Client: My target is the Bartonella cobalt-precorrin 5A hydrolase / precorrin-3B C17-methyltransferase, possibly just one domain: MKAKTDMVISSSMPVFVGIGISSSATTGDMEKALEFLEKWNIAVFSTLEGKESNSLILLALQRLAVPLVTFSSEELETMTCFLKNPSDIVFQHKGCHGVAEAAALAASGKGGILLVEKTKIGGLTIAVAG

The starting 93-residue minibinder is: NKRSAYLERLARRIIDFFLMMNNEELVHKVIKTIVQIFGIEDIKEMFEILKKEGILDSLSEEDRKILFDIFEENLKDIDPDGNGLLALKKIIQ

Predicted structure:
């Protein structure tokens, strides 16, 4: 089946979505983000530890049936510090811009790059890594 | 029903993620989050679906053991009498 229908692109290539949520985020903000995100083959949503009970995160998980991973603030800060190392040619020379970019890159692992940089949608921030 | 369809889609994605990723630490984190969000009955239903569809049987014995061990590590806090974990072991094996 896949070989017969996969004639243009590898749509099975997964991406890693990072989400930052402020206290001002609304259900409408998340609905707009999900309209953008649903076209991707998402391996996981990723965010800051403690957000797994957030009602907007739970909405996203239910809407798209995608698993969630969380990272501690220490893990995300390590990603930021690592990204600011000027000798890391494989990684972009710019530091991460907040939770969404750091979480997306942390989930993608070594060799991951930002495909969609920090994008603000009201009280939400999203980023895509792959 | 809508909940069972949701659990099936999520369960299939978890297995795909488990097989595709060479990052064991990330797999542990995903399963930890699943245990935190879903109750033992939803997790059992996910695995019953995977068994019924033949997906668990398609995994190697080693992969099934690894998967069970990761869930066991994370289920302790929500399964104090061990009955959920025992049922899950029977489904996976």
């Amino acid at each position: 089946m896949k070989a017969k229908t996969d004639m243009v692109i590898s749509s099975s290539m997964p991406v890693f979505v990072g989400i930052g949520i402020s206290s001002s985020a609304t259900t409408g903000d998340m609905e707009k983000a999900l309209e953008f995100l649903e076209k991707w083959n998402i391996a996981v949503f990723s965010t800051l530890e403690g957000k797994e009970s957030n009602s907007l995160i739970l909405l996203a998980l239910q809407r798209l049936a995608v698993p969630l991973v969380t990272f501690s603030s220490e893990e995300l800060e390590t990603m930021t510090c690592f990204l600011k190392n000027p000798s890391d040619i494989v990684f972009q020379h710019k530091g991460c811009h907040g939770v969404a970019e750091a979480a997306a890159l942390a989930a993608s692992g070594k060799g991951g790059i930002l495909l969609v940089e920090k994008t603000k949608i009201g009280g939400l921030t999203i980023a895509v890594a792959g | 029903n809508k909940r069972s369809a949701y659990l099936e889609r999520l369960a299939r994605r978890i297995i795909d993620f488990f097989l595709m990723m060479n990052n064991e630490e990330l797999v542990h984190k995903v399963i930890k989050t699943i245990v935190q969000i879903f109750g033992i009955e939803d997790i059992k239903e996910m695995f019953e679906i995977l068994k019924k569809e033949g997906i668990l049987d398609s995994l190697s014995e080693e992969d099934r053991k690894i998967l069970f061990d990761i869930f066991e590590e994370n289920l302790k806090d929500i399964d104090p009498d061990g009955n959920g974990l025992l049922a899950l072991k029977k489904i996976i094996q």

Where do they meet?

Consultant: Binder helix 1 lies across the target's Ala65–Pro67 loop and reaches Pro14, Phe16 and Val44. Binder helix 2 follows the target's Leu68–Phe71 strand, with Leu58, Glu75 and Ala107 nearby. All structures and binding verdicts here are computed, and none has experimental support. Each mutant is compared with the reference, the best design so far.

Client: Is the R13Q mutant worth synthesizing if I want tighter binding?

Consultant: No, it is predicted to bind far worse. Arg13, on binder helix 1, hydrogen-bonds to the backbone of target Ala65 and rests against Val66. The shorter, neutral Gln only grazes that loop, and binder Thr33 also loses its backbone bond to target Leu68. Reach, charge or both probably matter here.

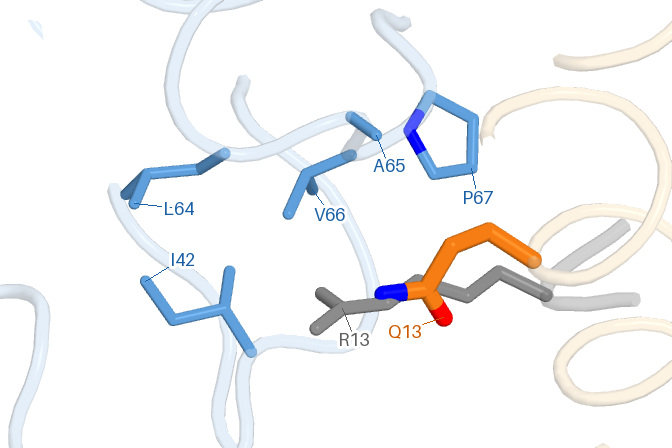
R13Q, with the old side chain in gray, the new one in orange, and target Ile42 and Leu64–Pro67 in blue. The close-ups each come from a single predicted structure, whose polar contacts are dashed; the text goes by what most predictions agree on, which may be fewer bonds.

Client: Does the mutant with L10M, M20F and I37Q hold on more tightly?

Consultant: Seemingly not; its predicted grip loosens sharply. On helix 1, residue 10 shifts from target Pro67 to Ala65 and Val66, while Phe20 keeps the contact with target Pro14. On helix 2, polar Gln37 gives up Ile37's hydrophobic contact with target Leu58. Either loss could hurt, but the mutations aren't separated.

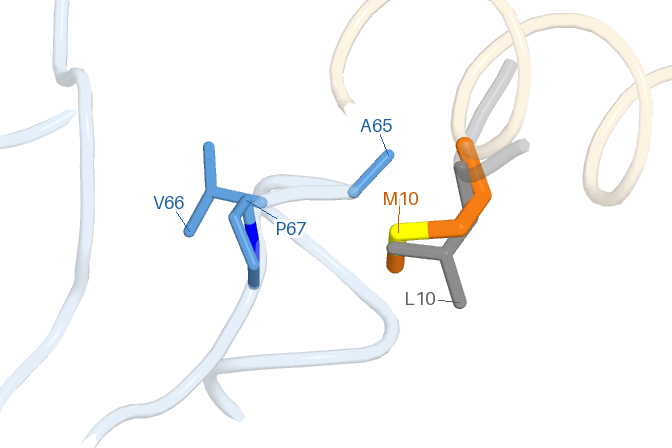
L10M beside target Ala65, Val66 and Pro67.

Client: Is R13M with F17L likely to gain or lose affinity?

Consultant: Likely to lose a great deal. No reliable bound arrangement emerges, so the new contacts are unknown. Met lacks Arg13's hydrogen-bonding tip, and Leu replaces the Phe17 ring that lies against target Val44. Either could be responsible.

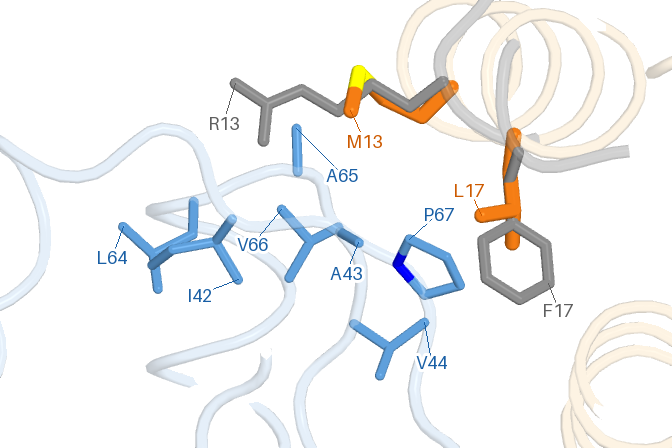
R13M and F17L near target Ile42–Val44 and Leu64–Pro67.

Client: Suppose I say Y6K would impair recognition. True?

Consultant: Not true; predicted recognition stays steady, and the reference stands. Tyr6, early in helix 1, leans on target Gln62 and Ala65, whereas Lys hydrogen-bonds to the Gln62 backbone. Other helix 1 residues pick up contacts, while binder Leu26 loses target Val69. These shifts seem to cancel.

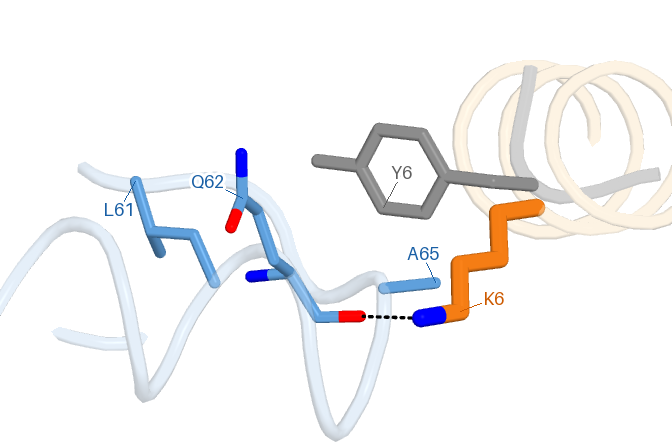
Y6K beside target Leu61, Gln62 and Ala65.

Client: Does combining R13L, K29W and Q36Y improve binding?

Consultant: No, predicted binding is much worse, and the binder finds no convincing placement. Lys29, on helix 2, lies over target Val69 and Phe71, bonds to the Thr70 backbone and forms a salt bridge with Glu75. Trp cannot supply that charge, and Leu cannot make Arg13's side-chain hydrogen bond. Gln36 only skims target Glu52. The blame can't be divided among them.

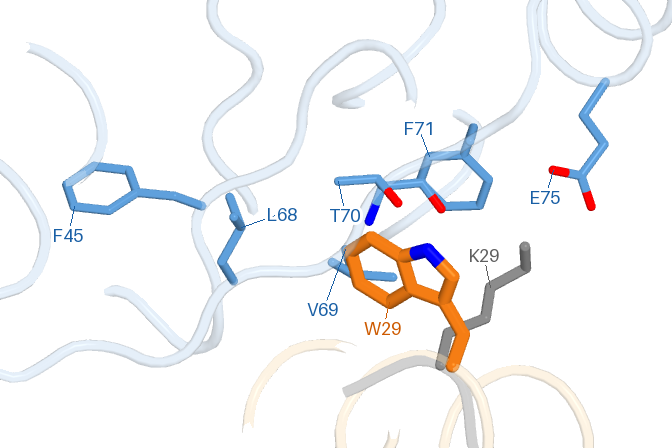
K29W, laid onto the earlier design's pose, near target Leu68–Phe71 and Glu75.

Client: Is R13K favourable or unfavourable?

Consultant: Favourable in the prediction, so it becomes the reference. Lys13 trades Arg's contacts with target Ala65 and Val66 for hydrogen bonds to Asn41 and the Ile42 backbone, and lies against Pro67. Binder Tyr6 gains a bond to the target Leu61 backbone and Leu26 reaches target Phe71, though Arg9 leaves target Ala65. Lys keeps the charge that Gln, Met and Leu lack, and its compact tip may suit this neighbouring loop better than Arg's broad one.

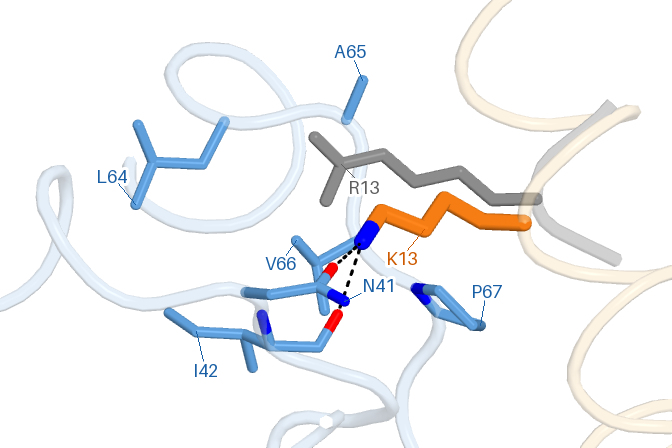
R13K among target Asn41, Ile42 and Leu64–Pro67.

Client: Would F17Y with T33N be worth making for tighter binding?

Consultant: Yes, likely worth it: predicted binding improves, and both carry forward. Tyr17 keeps the ring against target Val44, adds Phe16 and hydrogen-bonds to the Ala107 backbone, which Phe's side chain cannot do. Asn33 preserves Thr's packing and backbone bond at target Leu68. Binder Arg9 regains target Ala65, while Leu26 loses target Ala107. The new hydroxyl is a plausible contributor, but neither mutation is tested alone.

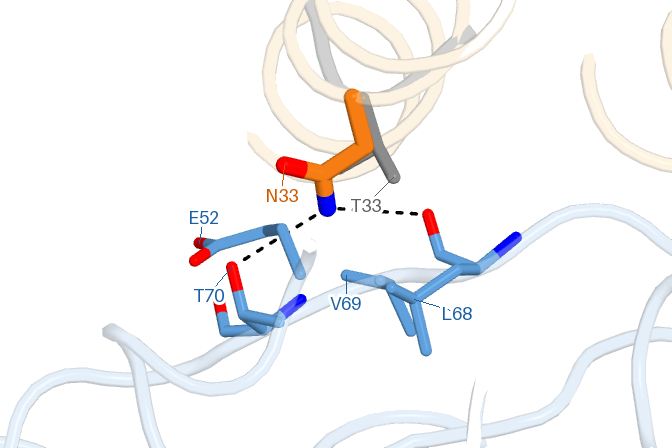
T33N beside target Glu52 and Leu68–Thr70.

Client: Does a mutant with Y6A, Y17W and Q36H grip more tightly?

Consultant: Seemingly not; the modelled grip is far looser, with no dependable pose. Ala removes the Tyr6 ring from target Gln62 and Ala65. Trp17 is bulkier than Tyr and lacks its hydroxyl for target Ala107. His36 replaces a marginal contact. Both tyrosine changes are suspects, without proof against either.

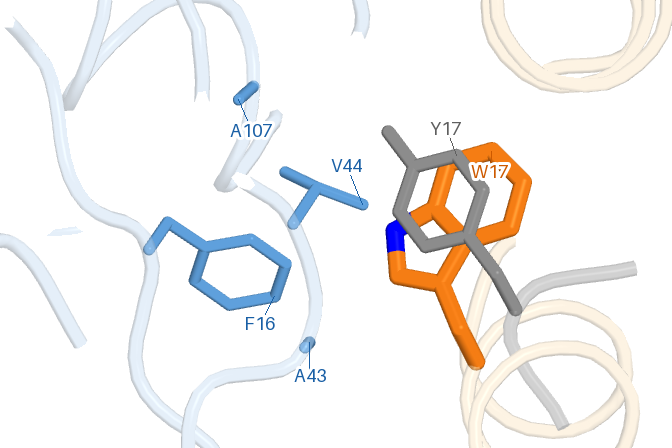
Y17W near target Phe16, Ala43, Val44 and Ala107.

Client: Assess L10F with M21A: affinity gained or lost?

Consultant: Likely lost, by a wide margin. Phe10 still covers target Val66 and Pro67 and adds Ala65, but the small Ala21 loses Met's contact with target Phe16. Binder Ile14 also leaves target Pro67, and Tyr17 loses target Phe16 and its Ala107 bond. Extra bulk at 10, a gap at 21, or both may unseat helix 1.

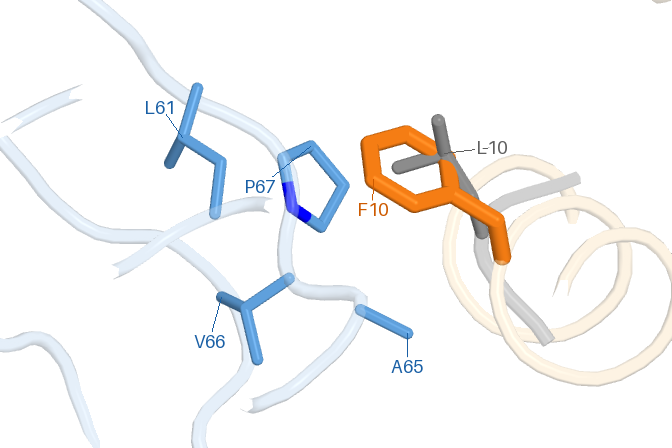
L10F beside target Leu61 and Ala65–Pro67.

Client: True or false: E25T would impair recognition?

Consultant: False; recognition is predicted to hold level, so Glu stays. Glu25, on binder helix 2, sits near the similarly negative target Glu75. Thr removes that pairing but makes no lasting contact itself, while binder Met21 picks up target Ser108. Any repulsion appears to cost little.

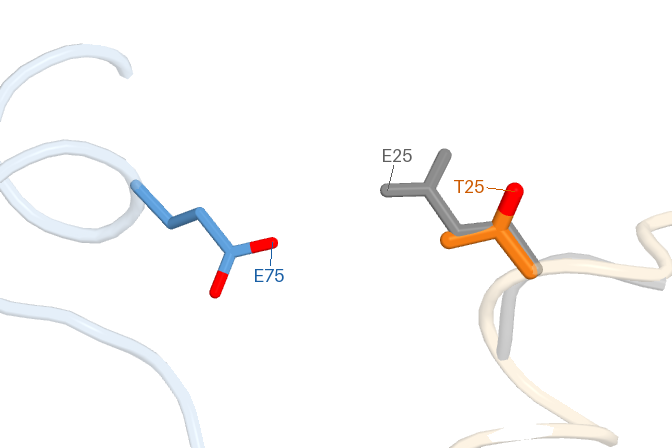
E25T near target Glu75.

Client: Do Y6K, Q36L and F68Y together improve binding?

Consultant: Yes, by prediction, and this mutant becomes the reference. Lys6 bonds to the target Gln62 backbone in place of Tyr's bond to Leu61, and still touches Ala65, which binder Leu10 now reaches too. Neither Leu36 nor Tyr68, on binder helix 4, steadily touches the target. Y6K alone looks neutral on the starting design, so the contacts don't really explain this gain.

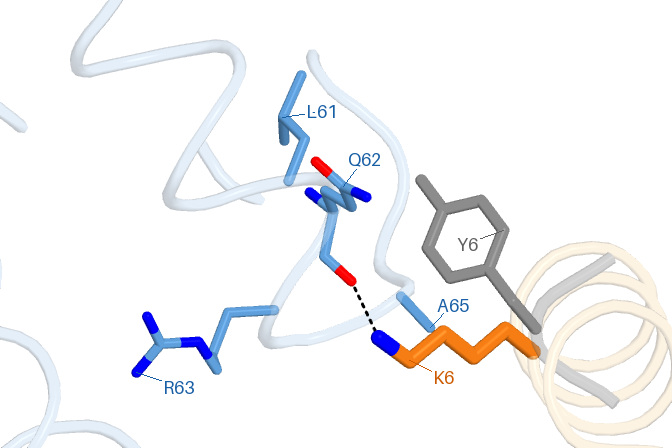
Y6K beside target Leu61, Gln62, Arg63 and Ala65.

Client: Would you call L26K favourable or unfavourable?

Consultant: Unfavourable, as modelled. Leu26, on helix 2, sits against target Phe71. Lys gives that up for a hydrogen bond to the target Ala106 backbone. The bond probably doesn't repay the lost hydrophobic contact and the cost of bringing a charge into a greasy patch.

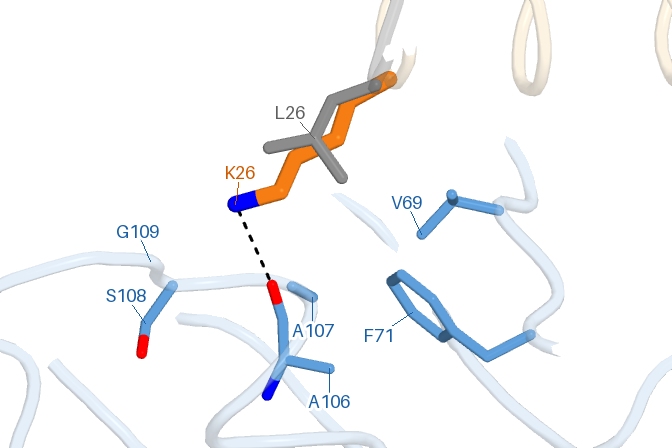
L26K near target Val69, Phe71 and Ala106–Gly109.

Client: For tighter binding, should I synthesize V30S with N33P?

Consultant: No, it is expected to bind much worse. Val30 nestles against target Pro67 and Val69, which small, polar Ser hardly reaches. In this reference, Asn33 hydrogen-bonds to target Thr70 and the Leu68 backbone; Pro keeps only the packing and may distort helix 2. Binder Lys29 also loses its bond to target Thr70, and Leu10 leaves target Ala65. Both mutations could contribute.

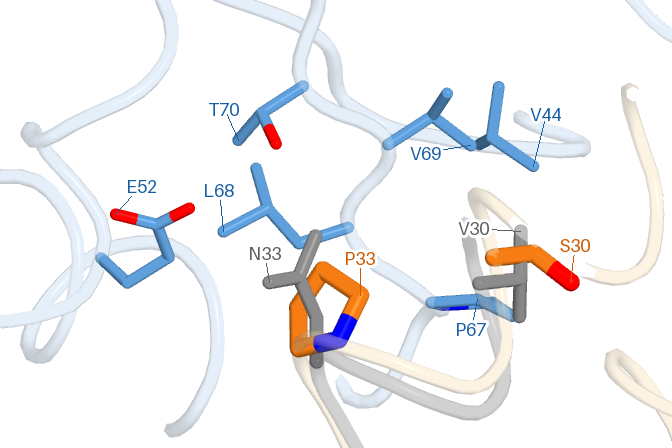
N33P and V30S near target Val44, Glu52 and Pro67–Thr70.

Client: Does K6R hold the target more tightly?

Consultant: Seemingly not; its predicted grip is similar, and Lys stays. Arg6 rests on target Gln62 without Lys's backbone bond or Ala65 contact, and binder Arg9 loses its bond to the target Leu64 backbone. Those bonds appear dispensable, and Tyr, Lys and Arg all seem acceptable here.

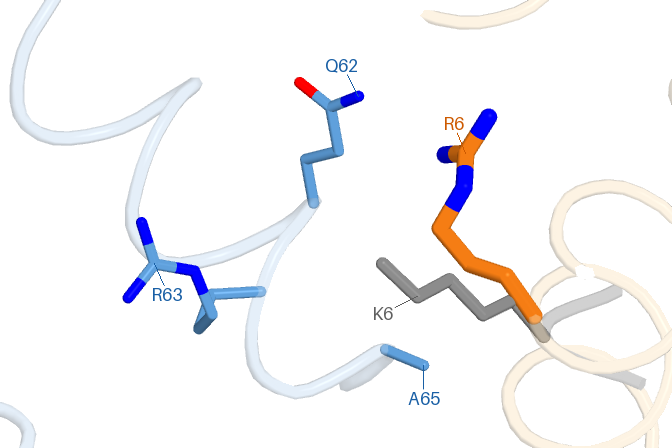
K6R beside target Gln62, Arg63 and Ala65.

Client: Is E25N likely to gain or lose affinity?

Consultant: Likely neither; predicted affinity holds, and the reference is unchanged. Asn removes the negative charge and only brushes target Glu75. As with Thr, neutralizing this position brings no evident benefit.

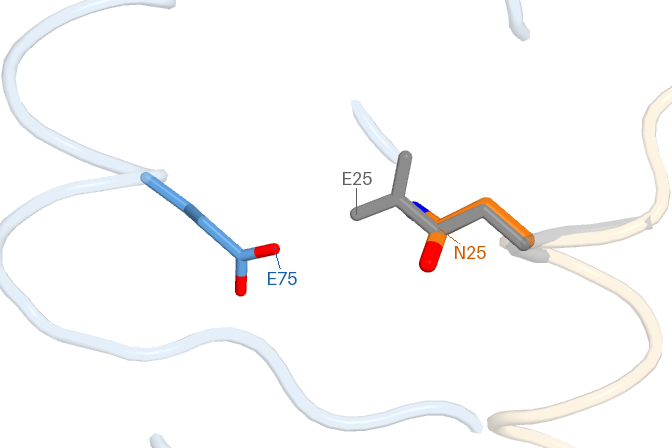
E25N near target Glu75.

Client: Would it be true that M20V, K32M and L36I together impair recognition?

Consultant: True, predicted recognition is badly impaired. Met20 spans target Pro14 and Phe16, and the shorter Val holds neither. On helix 2, residue 32 swaps a glancing contact with target Glu49 for one with Thr70, and Ile36 just skims target Glu52. Position 20 is the clearest loss, though it isn't isolated.

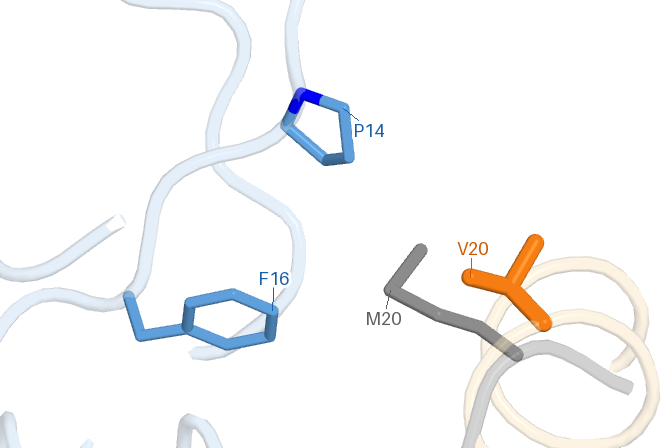
M20V near target Pro14 and Phe16.

Client: Which design comes out best overall?

Consultant: The one carrying Y6K, R13K, F17Y, T33N, Q36L and F68Y. It is predicted to bind far better than the start, with a confidently modelled interface: NKRSAKLERLARKIIDYFLMMNNEELVHKVIKNIVLIFGIEDIKEMFEILKKEGILDSLSEEDRKILYDIFEENLKDIDPDGNGLLALKKIIQ

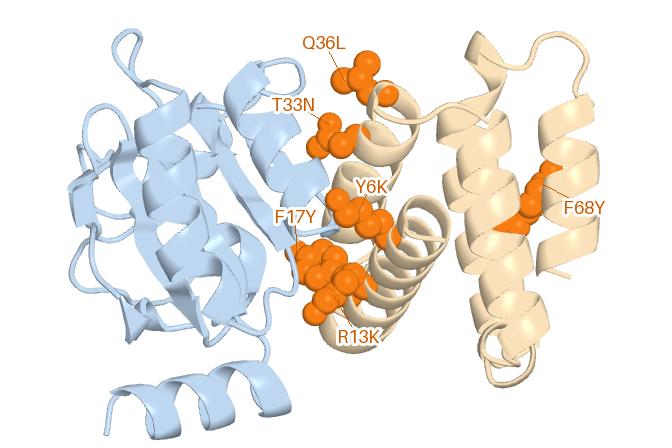
The final complex, with the target in pale blue, the binder in pale orange and side chains that differ from the start as orange spheres.

Client: What does this target want from a binder?

Consultant: The predictions favor hydrophobic packing pinned by hydrogen bonds, largely to the target's backbone. On binder helix 1, they favor Lys13 reaching target Asn41 and Ile42, and Tyr17 lying on target Phe16 and Val44 while bonding to Ala107. Leu10 and Ile14 cover target Pro67, and the long Met20 and Met21 reach target Phe16.

On helix 2, they favor hydrophobic Leu26, Val30 and Ile37 against target Phe71, Val69 and Leu58, respectively. Positively charged Lys29 pairs with target Glu75, and Asn33 bonds to the target's Leu68–Thr70 strand. Binder positions 6 and 25 look tolerant of the single mutations tried.

The clearest things to avoid are Gln at 13 and Lys at 26. The predictions also discourage shortening Met20 or Met21, bulkier rings at 10, 17 or 29, polar residues at 30 or 37, and Pro at 33, though those warnings rest on combined mutations.